Edits to a minibinder against sporulation protein F

The target is stage 0 sporulation protein F, a two-component response regulator from Bacillaceae.

Target sequence: MNKGEIYVVDDEAGIRLLLSEIIGQEGFELKTFERPDIALNEALDNPPKLIFLDYLMESIRGDQFIKQLKEAHVDVPVVLMSGMASQELKETLNELDICHILEKPFSVSDVKRIINGVIGVNESGV

Starting binder sequence: PLSEEEKEEAIRELKELLDKAQENFQFFMELLERYLKEAEQGENSEEGLIKIRIQINLAQFWHYRYKQKMIDTIRKLLQ

Predicted complex (target, then binder):
């Protein structure tokens, strides 16, 4: 019995480890990926409750990742992580209806707030 | 030249950056303490030391990123 699984897709080991610690403190199972193509295939087969996704990765950009989820009708909220929050990024993302943008460096409170806002509301009902 | 409203906004941005940097530092120190305990207790002592090294590298990188963001905000105030 678990609260569900959250994916973290980032090619930096420090980010994967940091988010693993934060997400684990919230009681969720975690799967980390350094390659977005592998993470996408896993999400299509076993949709998680939430995906934290680095925007700039070599094989698949974050906007393409989200487009492929939508094309497959996989309705999973995505948090895009970016080192640069720019107008260009916001304009590109308006078409994709993404849940949140998480600017790097981010705080522990930012991550916990996003998780609770997207997932954790259902658990407070009892 | 910045308006009074723009100056107030830039000062709020600096305060937010300082608060976030302090929160991350405290969490980072807690992680390092846990990893050090894991390295002392277990058959996985090498894994704990690797986690410490990884987190120190991230903390150093994020320190520079917070500093750079603060410098950029200060430049807005000095225009």
């Amino acid at each position: 019995m678990n609260k569900g699984e959250i994916y973290v897709v980032d090619d930096e080991a420090g980010i994967r480890l940091l988010l693993s610690e934060i997400i684990g403190q919230e009681g969720f199972e975690l799967k980390t990926f350094e390659r977005p193509d592998i993470a996408l295939n896993e999400a299509l087969d076993n949709p998680p409750k939430l995906i934290f996704l680095d925007y700039l990765m070599e094989s698949i950009r974050g906007d393409q990742f989200i487009k492929q989820l939508k094309e497959a009708h996989v309705d999973v909220p995505v948090v895009l992580m970016s080192g640069m929050a720019s107008q260009e990024l916001k304009e590109t993302l308006n078409e994709l209806d993404i849940c949140h943008i998480l600017e790097k460096p981010f705080s522990v409170s930012d991550v916990k707030r996003i998780i609770n806002g997207v997932i954790g509301v259902n658990e407070s009902g009892v | 030249p910045l308006s009074e409203e723009e100056k107030e906004e830039a000062i709020r941005e600096l305060k937010e950056l300082l608060d976030k940097a302090q929160e991350n530092f405290q969490f980072f120190m807690e992680l390092l303490e846990r990893y050090l305990k894991e390295a002392e207790q277990g058959e996985n002592s090498e894994e704990g030391l690797i986690k410490i090294r990884i987190q120190i590298n991230l903390a150093q990188f994020w320190h520079y990123r917070y500093k750079q963001k603060m410098i950029d905000t200060i430049r807005k105030l000095l225009q």

All structures and binding effects described here are computed estimates, and confirming them would take experiments.

1. Introducing W62T into the starting design gives a large predicted decline in binding. Trp62, on the binder's second helix, lies against the target's Ile15, Leu18, Pro105 and Phe106, a hydrophobic patch shared between a helix and a loop. With threonine, the binder can no longer be placed reliably on the target. The small, partly polar side chain presumably cannot span the surface that the indole ring covers. Trp62 is retained.

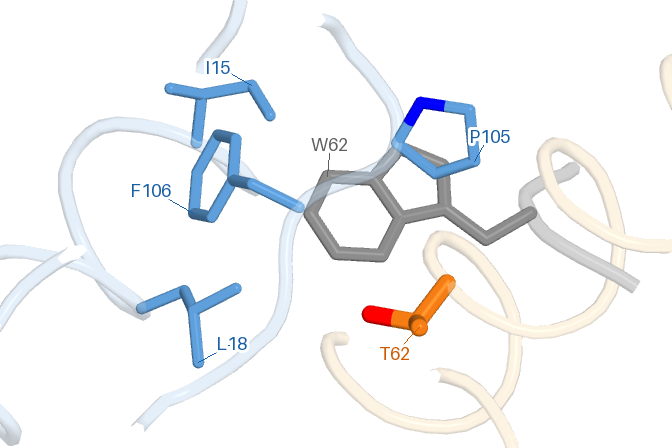
W62T beside target Ile15, Leu18, Pro105 and Phe106, with the old side chain in gray, the new one in orange and target residues in blue. Each close-up shows one of several predicted models, with close polar atoms joined by dashes; a bond that most other predictions lack is treated as absent in the text.

2. Computationally, the binder carrying F27L and R65A binds less well than the best design so far. On the first helix, Leu27 keeps the phenylalanine's contacts with target Leu18, Glu21, Ile22 and Val108 but misses Gln25. On the second, Ala65 still touches target Pro105 but lacks the arginine's hydrogen bond to the Gly83 backbone. Elsewhere, binder Leu31 gains target Leu18, while binder Tyr35 loses Glu21 and binder Gln55 loses Leu17. Either shortened side chain could be responsible, and neither is kept.

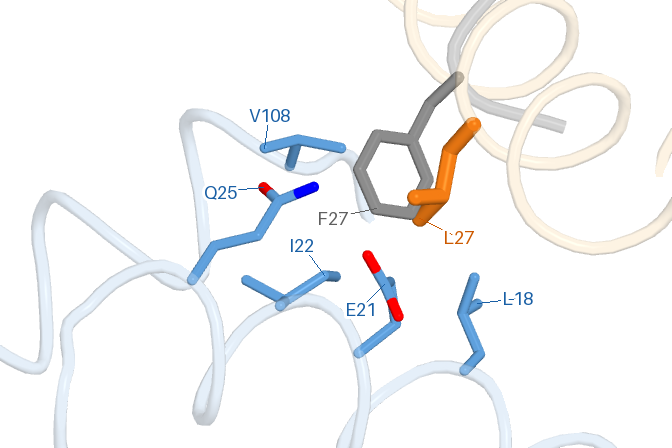
F27L with target Leu18, Glu21, Ile22, Gln25 and Val108.

3. The R34K variant is predicted to bind the target better than the best design so far. Arginine and lysine at this first-helix position both form a salt bridge with target Glu21. A positive charge suits that acidic partner, but the unchanged pairing does not explain why lysine is preferred. R34K is carried forward.

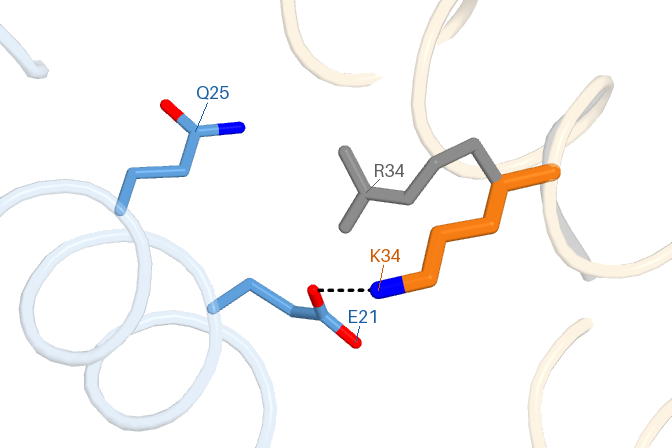
R34K with target Glu21 and Gln25.

4. In the presence of F61K and Y66F, both on the second helix, modelled binding appears enhanced. Phe61 has no consistent contact with the target, whereas Lys61 forms a salt bridge with Glu12 in a target loop. Phe66 rests against target Pro105 as the tyrosine does, so that contact needs no hydroxyl. The added charge pair is a plausible source of the gain, although the edits are not tested separately. Both join R34K in the best design so far.

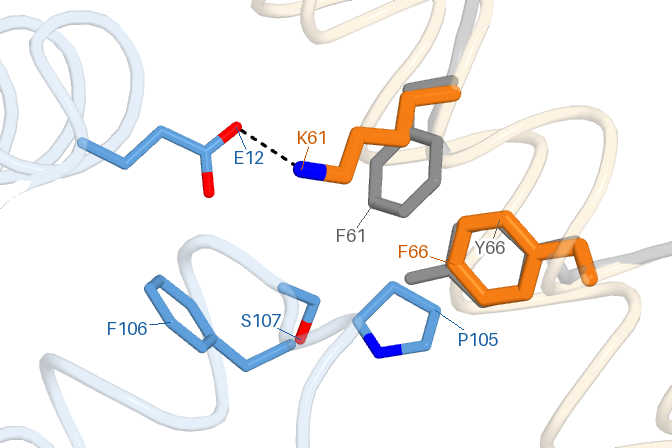
F61K and Y66F with target Glu12, Pro105, Phe106 and Ser107.

5. The predicted outcome of Q55Y with K69E, also on the second helix, is a large loss of binding. Gln55 touches target Leu17 and hydrogen-bonds to the Gly14 backbone; Tyr55 instead lies against Leu17 and Leu18 and bonds to their backbone. Glu69 gives up the lysine's salt bridge with target Glu103 and its contact with Pro105, and binder Tyr35 loses its contact with target Leu17. Repulsion between Glu69 and Glu103, crowding by the new ring, or both may be at work. The pair is discarded.

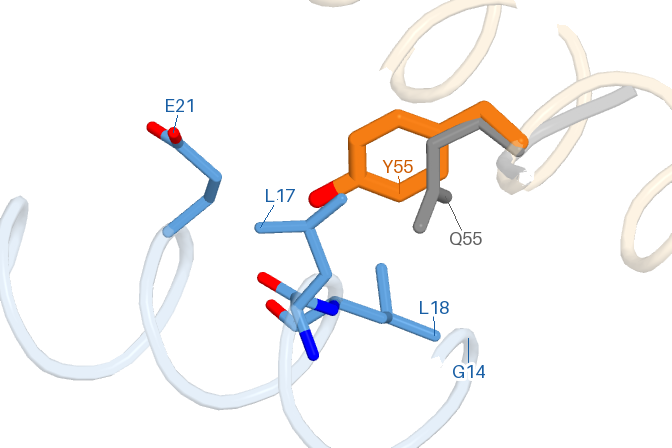
Q55Y with target Gly14, Leu17, Leu18 and Glu21.

6. Introducing Y35F and K69R brings a steep decline in predicted binding, and the complex has no dependable arrangement. In the best design so far, first-helix Tyr35 sits against target Leu17 and Glu21 and hydrogen-bonds to Glu21, which phenylalanine cannot do. Arginine keeps the charge that Lys69 offers to target Glu103, but in a bulkier group. The missing hydroxyl is a reasonable suspect, though its effect is not isolated. Neither edit is adopted.

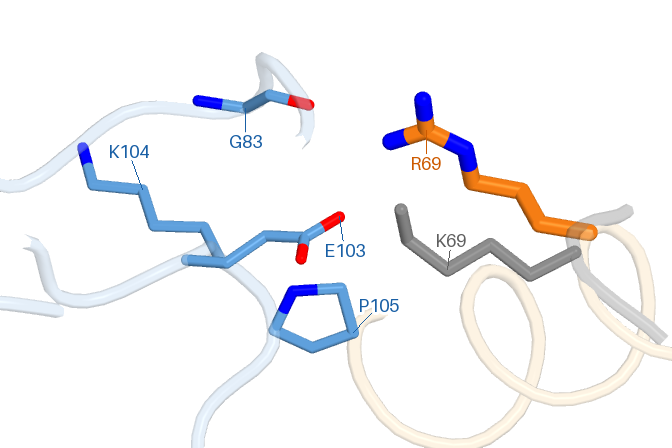
K69R, with the variant superimposed on the earlier design's pose, near target Gly83, Glu103, Lys104 and Pro105.

7. Computationally, the binder carrying G48N binds comparably to the best design so far. Neither glycine nor asparagine at this second-helix position engages the target in a sustained way, which probably explains the tolerance. Binder Lys69 loses its contact with target Pro105, at no evident cost. Gly48 stays.

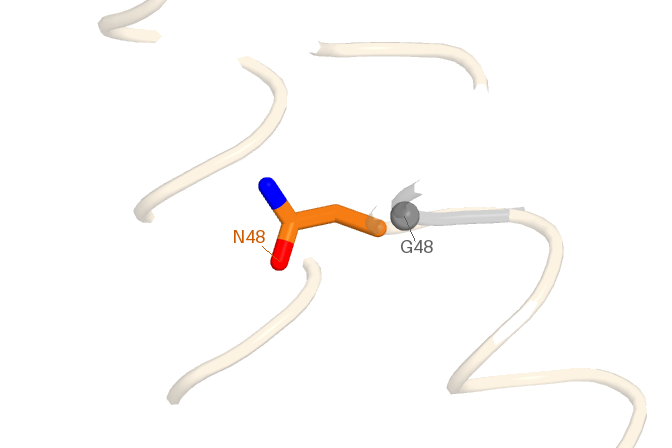
G48N, with no target residue close enough to be drawn.

8. The L58N variant is expected to bind the target far worse. Leu58, on the second helix, fits against Gly14, Ile15 and Leu18 of a target helix, and with asparagine the binder has no credible placement. The two side chains are similar in size, so polarity is the likely problem: an amide is costly to bury against a surface with few hydrogen-bonding partners. Leu58 is retained.

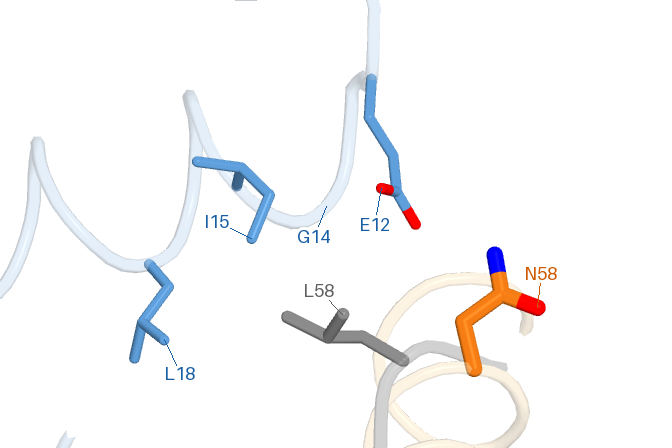
L58N, with the variant superimposed on the earlier design's pose, near target Glu12, Gly14, Ile15 and Leu18.

9. In the presence of N24M, computed binding appears greatly diminished. Asn24, on the first helix, hydrogen-bonds to the backbone of Phe106 in a target loop. Methionine is longer and has no amide to make that bond, and the variant yields no trustworthy model of the complex. Covering a backbone polar group without satisfying it may account for the loss. The edit is dropped.

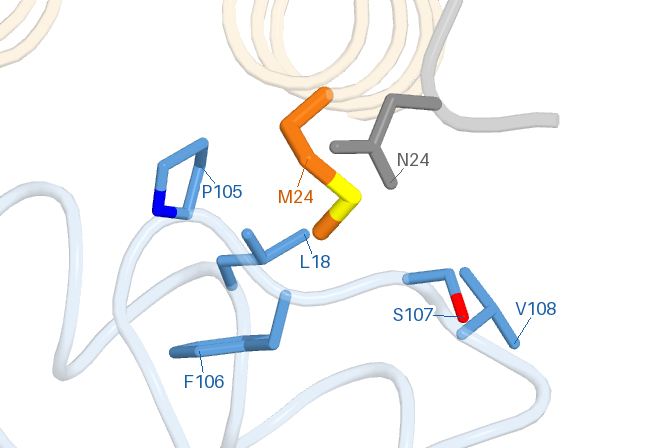
N24M with target Leu18, Pro105, Phe106, Ser107 and Val108.

10. The outcome of Y35N with R65Y is a large predicted loss of binding, with the binder's position left uncertain. Asparagine is polar but probably too short to reproduce the contacts of Tyr35 with target Leu17 and Glu21. Arg65, which in the best design so far lies along target Pro105, exchanges a flexible, charged chain for a rigid ring. The two effects cannot be separated, and both edits are set aside.

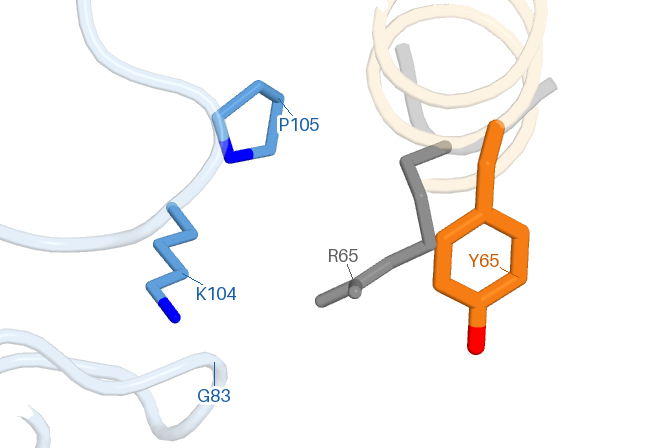
R65Y, with the variant superimposed on the earlier design's pose, near target Gly83, Lys104 and Pro105.

11. Introducing Y35R alone causes a large decline in modelled binding. Arginine could in principle pair with target Glu21, yet no well-defined complex emerges. Tyrosine seems to supply a particular combination, a ring against target Leu17 and Glu21 and a hydroxyl placed to bond with Glu21. That reading also fits the phenylalanine and asparagine variants, although each carries a second edit. Tyr35 remains.

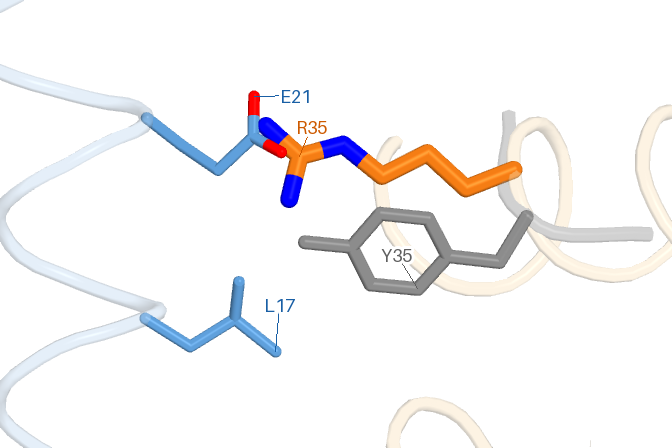
Y35R, with the variant superimposed on the earlier design's pose, near target Leu17 and Glu21.

12. Computationally, the binder carrying K69L binds about as well as the best design so far. Leucine forfeits the salt bridge with Glu103, on a target strand, and only grazes target Pro105. That bridge therefore seems dispensable. The losses in designs 5 and 6 more likely come from the accompanying edits, or from a specific penalty for glutamate or arginine here, than from the absence of lysine. With no gain from the edit, Lys69 stays.

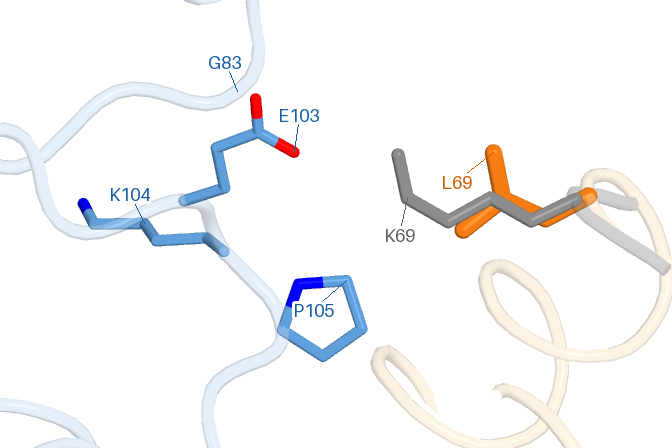
K69L with target Gly83, Glu103, Lys104 and Pro105.

13. The L32I variant is predicted to bind the target about equally well. Neither side chain at this first-helix position makes lasting contact with the target, and an exchange between hydrophobic isomers presumably disturbs the binder little. The edit is not carried forward.

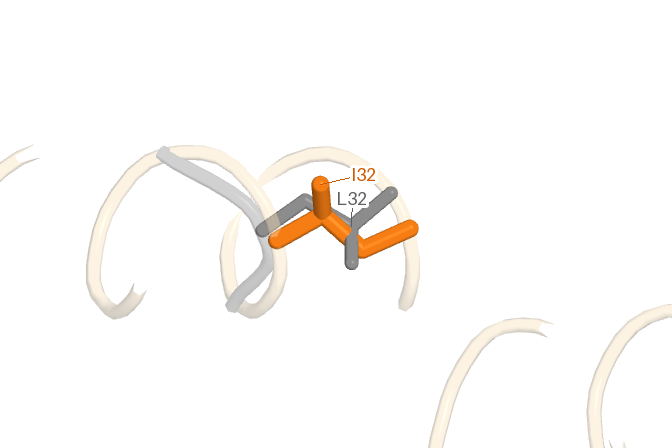
L32I, with no target residue near enough to be shown.

14. In the presence of L31W and K34M, predicted binding appears sharply reduced, and the model does not settle on a bound position. Both first-helix residues meet target Glu21 in the best design so far, Leu31 through side-chain packing and Lys34 through a salt bridge. Tryptophan may crowd the site, while methionine removes the complementary charge. Either could explain the result, and both are rejected.

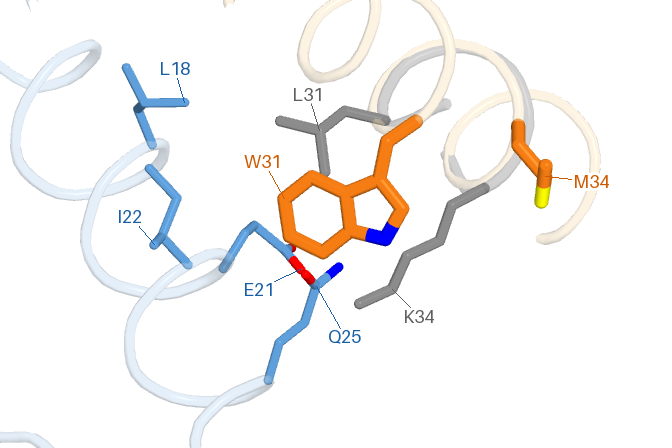
L31W and K34M, with the variant superimposed on the earlier design's pose, near target Leu18, Glu21, Ile22 and Gln25.

15. The computed outcome of L58W is a large loss of binding. The snug contact of Leu58 with target Gly14, Ile15 and Leu18 gives way to a complex that cannot be modelled with confidence. Tryptophan is largely hydrophobic but probably too big for this close approach between helices. Taken with L58N, this suggests that the position needs both moderate size and nonpolar character. Leu58 is kept.

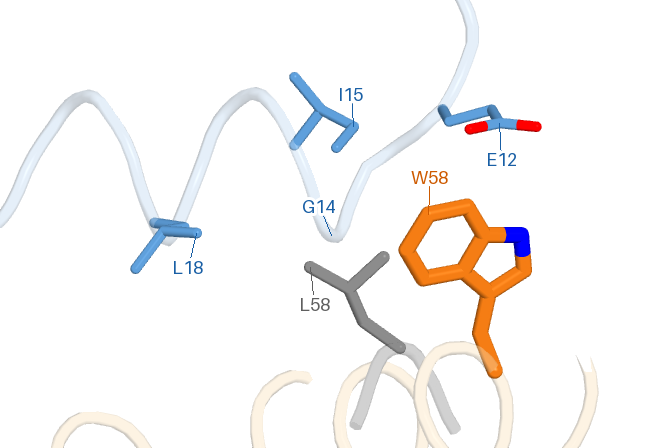
L58W with target Glu12, Gly14, Ile15 and Leu18.

16. Introducing N24I produces a large drop in expected binding, again without a reliable bound arrangement. Like methionine, isoleucine cannot replace the hydrogen bond from Asn24 to the backbone of target Phe106. Two differently shaped hydrophobic residues give the same result, which points to the polar amide as the feature that matters. Asn24 remains.

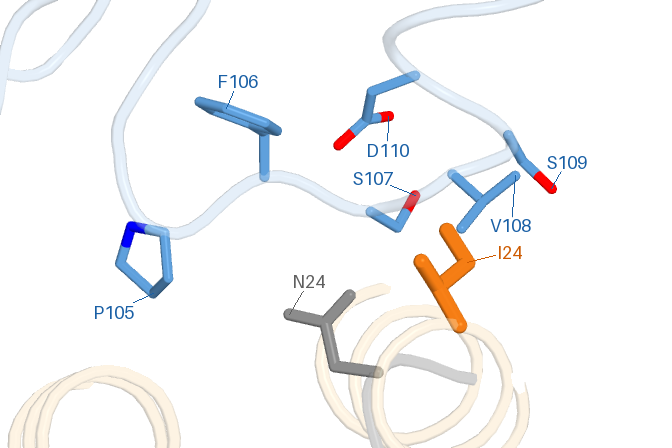
N24I, with the variant superimposed on the earlier design's pose, near target Pro105, Phe106, Ser107 and Val108.

17. Computationally, the binder carrying Q55M binds more favorably than the best design so far. Methionine gives up the glutamine's hydrogen bond to the target Gly14 backbone, keeps the contact with Leu17 and adds one with Leu18. A flexible, nonpolar chain plausibly suits these leucines better than an amide. Tyrosine also reaches both in design 5, but it is bulkier and comes with K69E, so that loss does not contradict this reading. Q55M is carried forward.

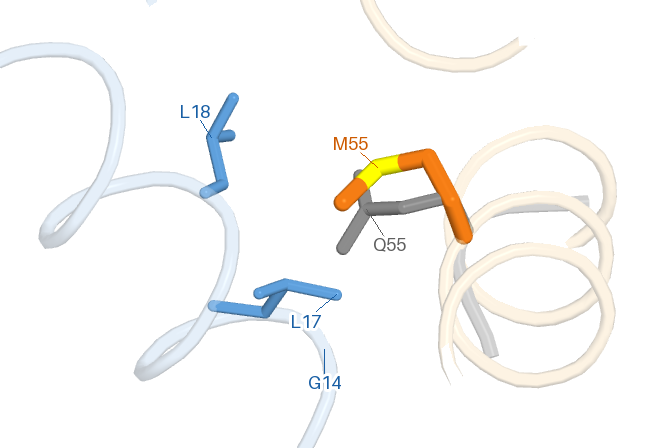
Q55M with target Gly14, Leu17 and Leu18.

18. The variant with F28T and K34R is predicted to bind the target far worse, and its placement is unresolved. Phe28, on the first helix, contacts target Leu18 in the best design so far, and threonine offers much less nonpolar surface. K34R reverses the favorable edit of design 3, but arginine does form the salt bridge with target Glu21 in the starting complex. Losing the ring is thus the likelier main cause, although it is not tested alone. Neither edit is kept.

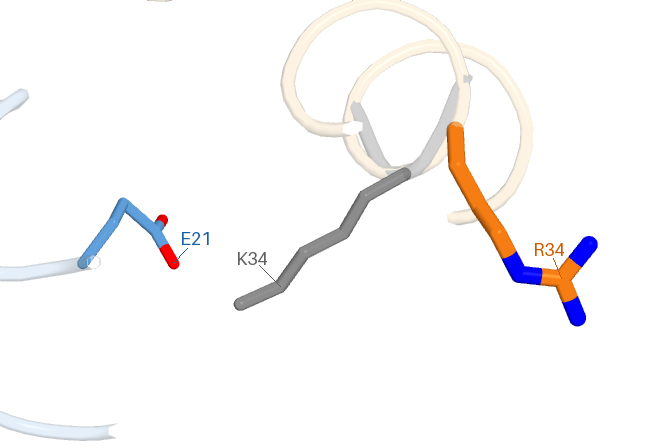
K34R, with the variant superimposed on the earlier design's pose, near target Glu21.

The best design overall is design 17, which carries R34K, Q55M, F61K and Y66F. It is predicted to bind far better than the starting design, and its interface is modelled with confidence.

Final binder sequence: PLSEEEKEEAIRELKELLDKAQENFQFFMELLEKYLKEAEQGENSEEGLIKIRIMINLAQKWHYRFKQKMIDTIRKLLQ

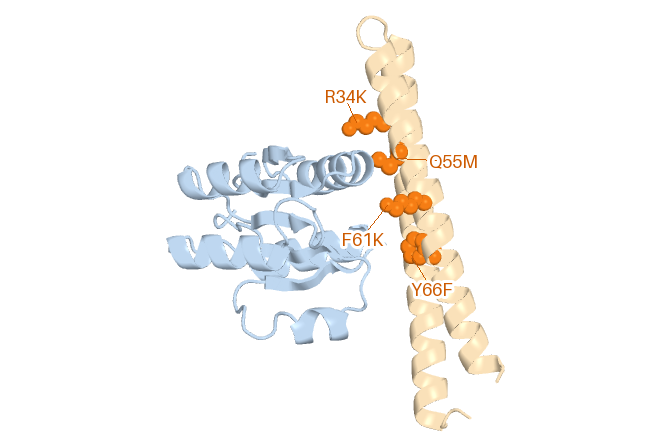
The final complex, with the target in pale blue, the binder in pale orange and the side chains that differ from the start as orange spheres.

The predictions favor a binder that covers the target's hydrophobic surface around Ile15, Leu17, Leu18, Pro105 and Phe106 with well-fitted nonpolar side chains. Single edits support a large aromatic residue at binder position 62, a medium aliphatic residue at 58 and methionine over glutamine at 55. Phenylalanines at 27, 28 and 66 extend this cover, although the evidence for each comes from paired edits.

Among polar contacts, the predictions favor binder Asn24 against the target Phe106 backbone and binder Tyr35 against target Leu17 and Glu21. They also favor lysine at 34, opposite target Glu21, and probably at 61, opposite target Glu12. Binder Lys20 and Glu23 engage target Asp110 and Ser109, respectively, but are untested. Positions 32, 48 and 69 each tolerate one substitution without benefit.

The changes to avoid, on these predictions, are a small residue at 62, a polar or oversized one at 58, a hydrophobic one at 24 and replacement of Tyr35. With less certainty, the same applies to added bulk at 31, loss of the charge at 34, replacement of Arg65 and an acidic residue at 69 facing target Glu103.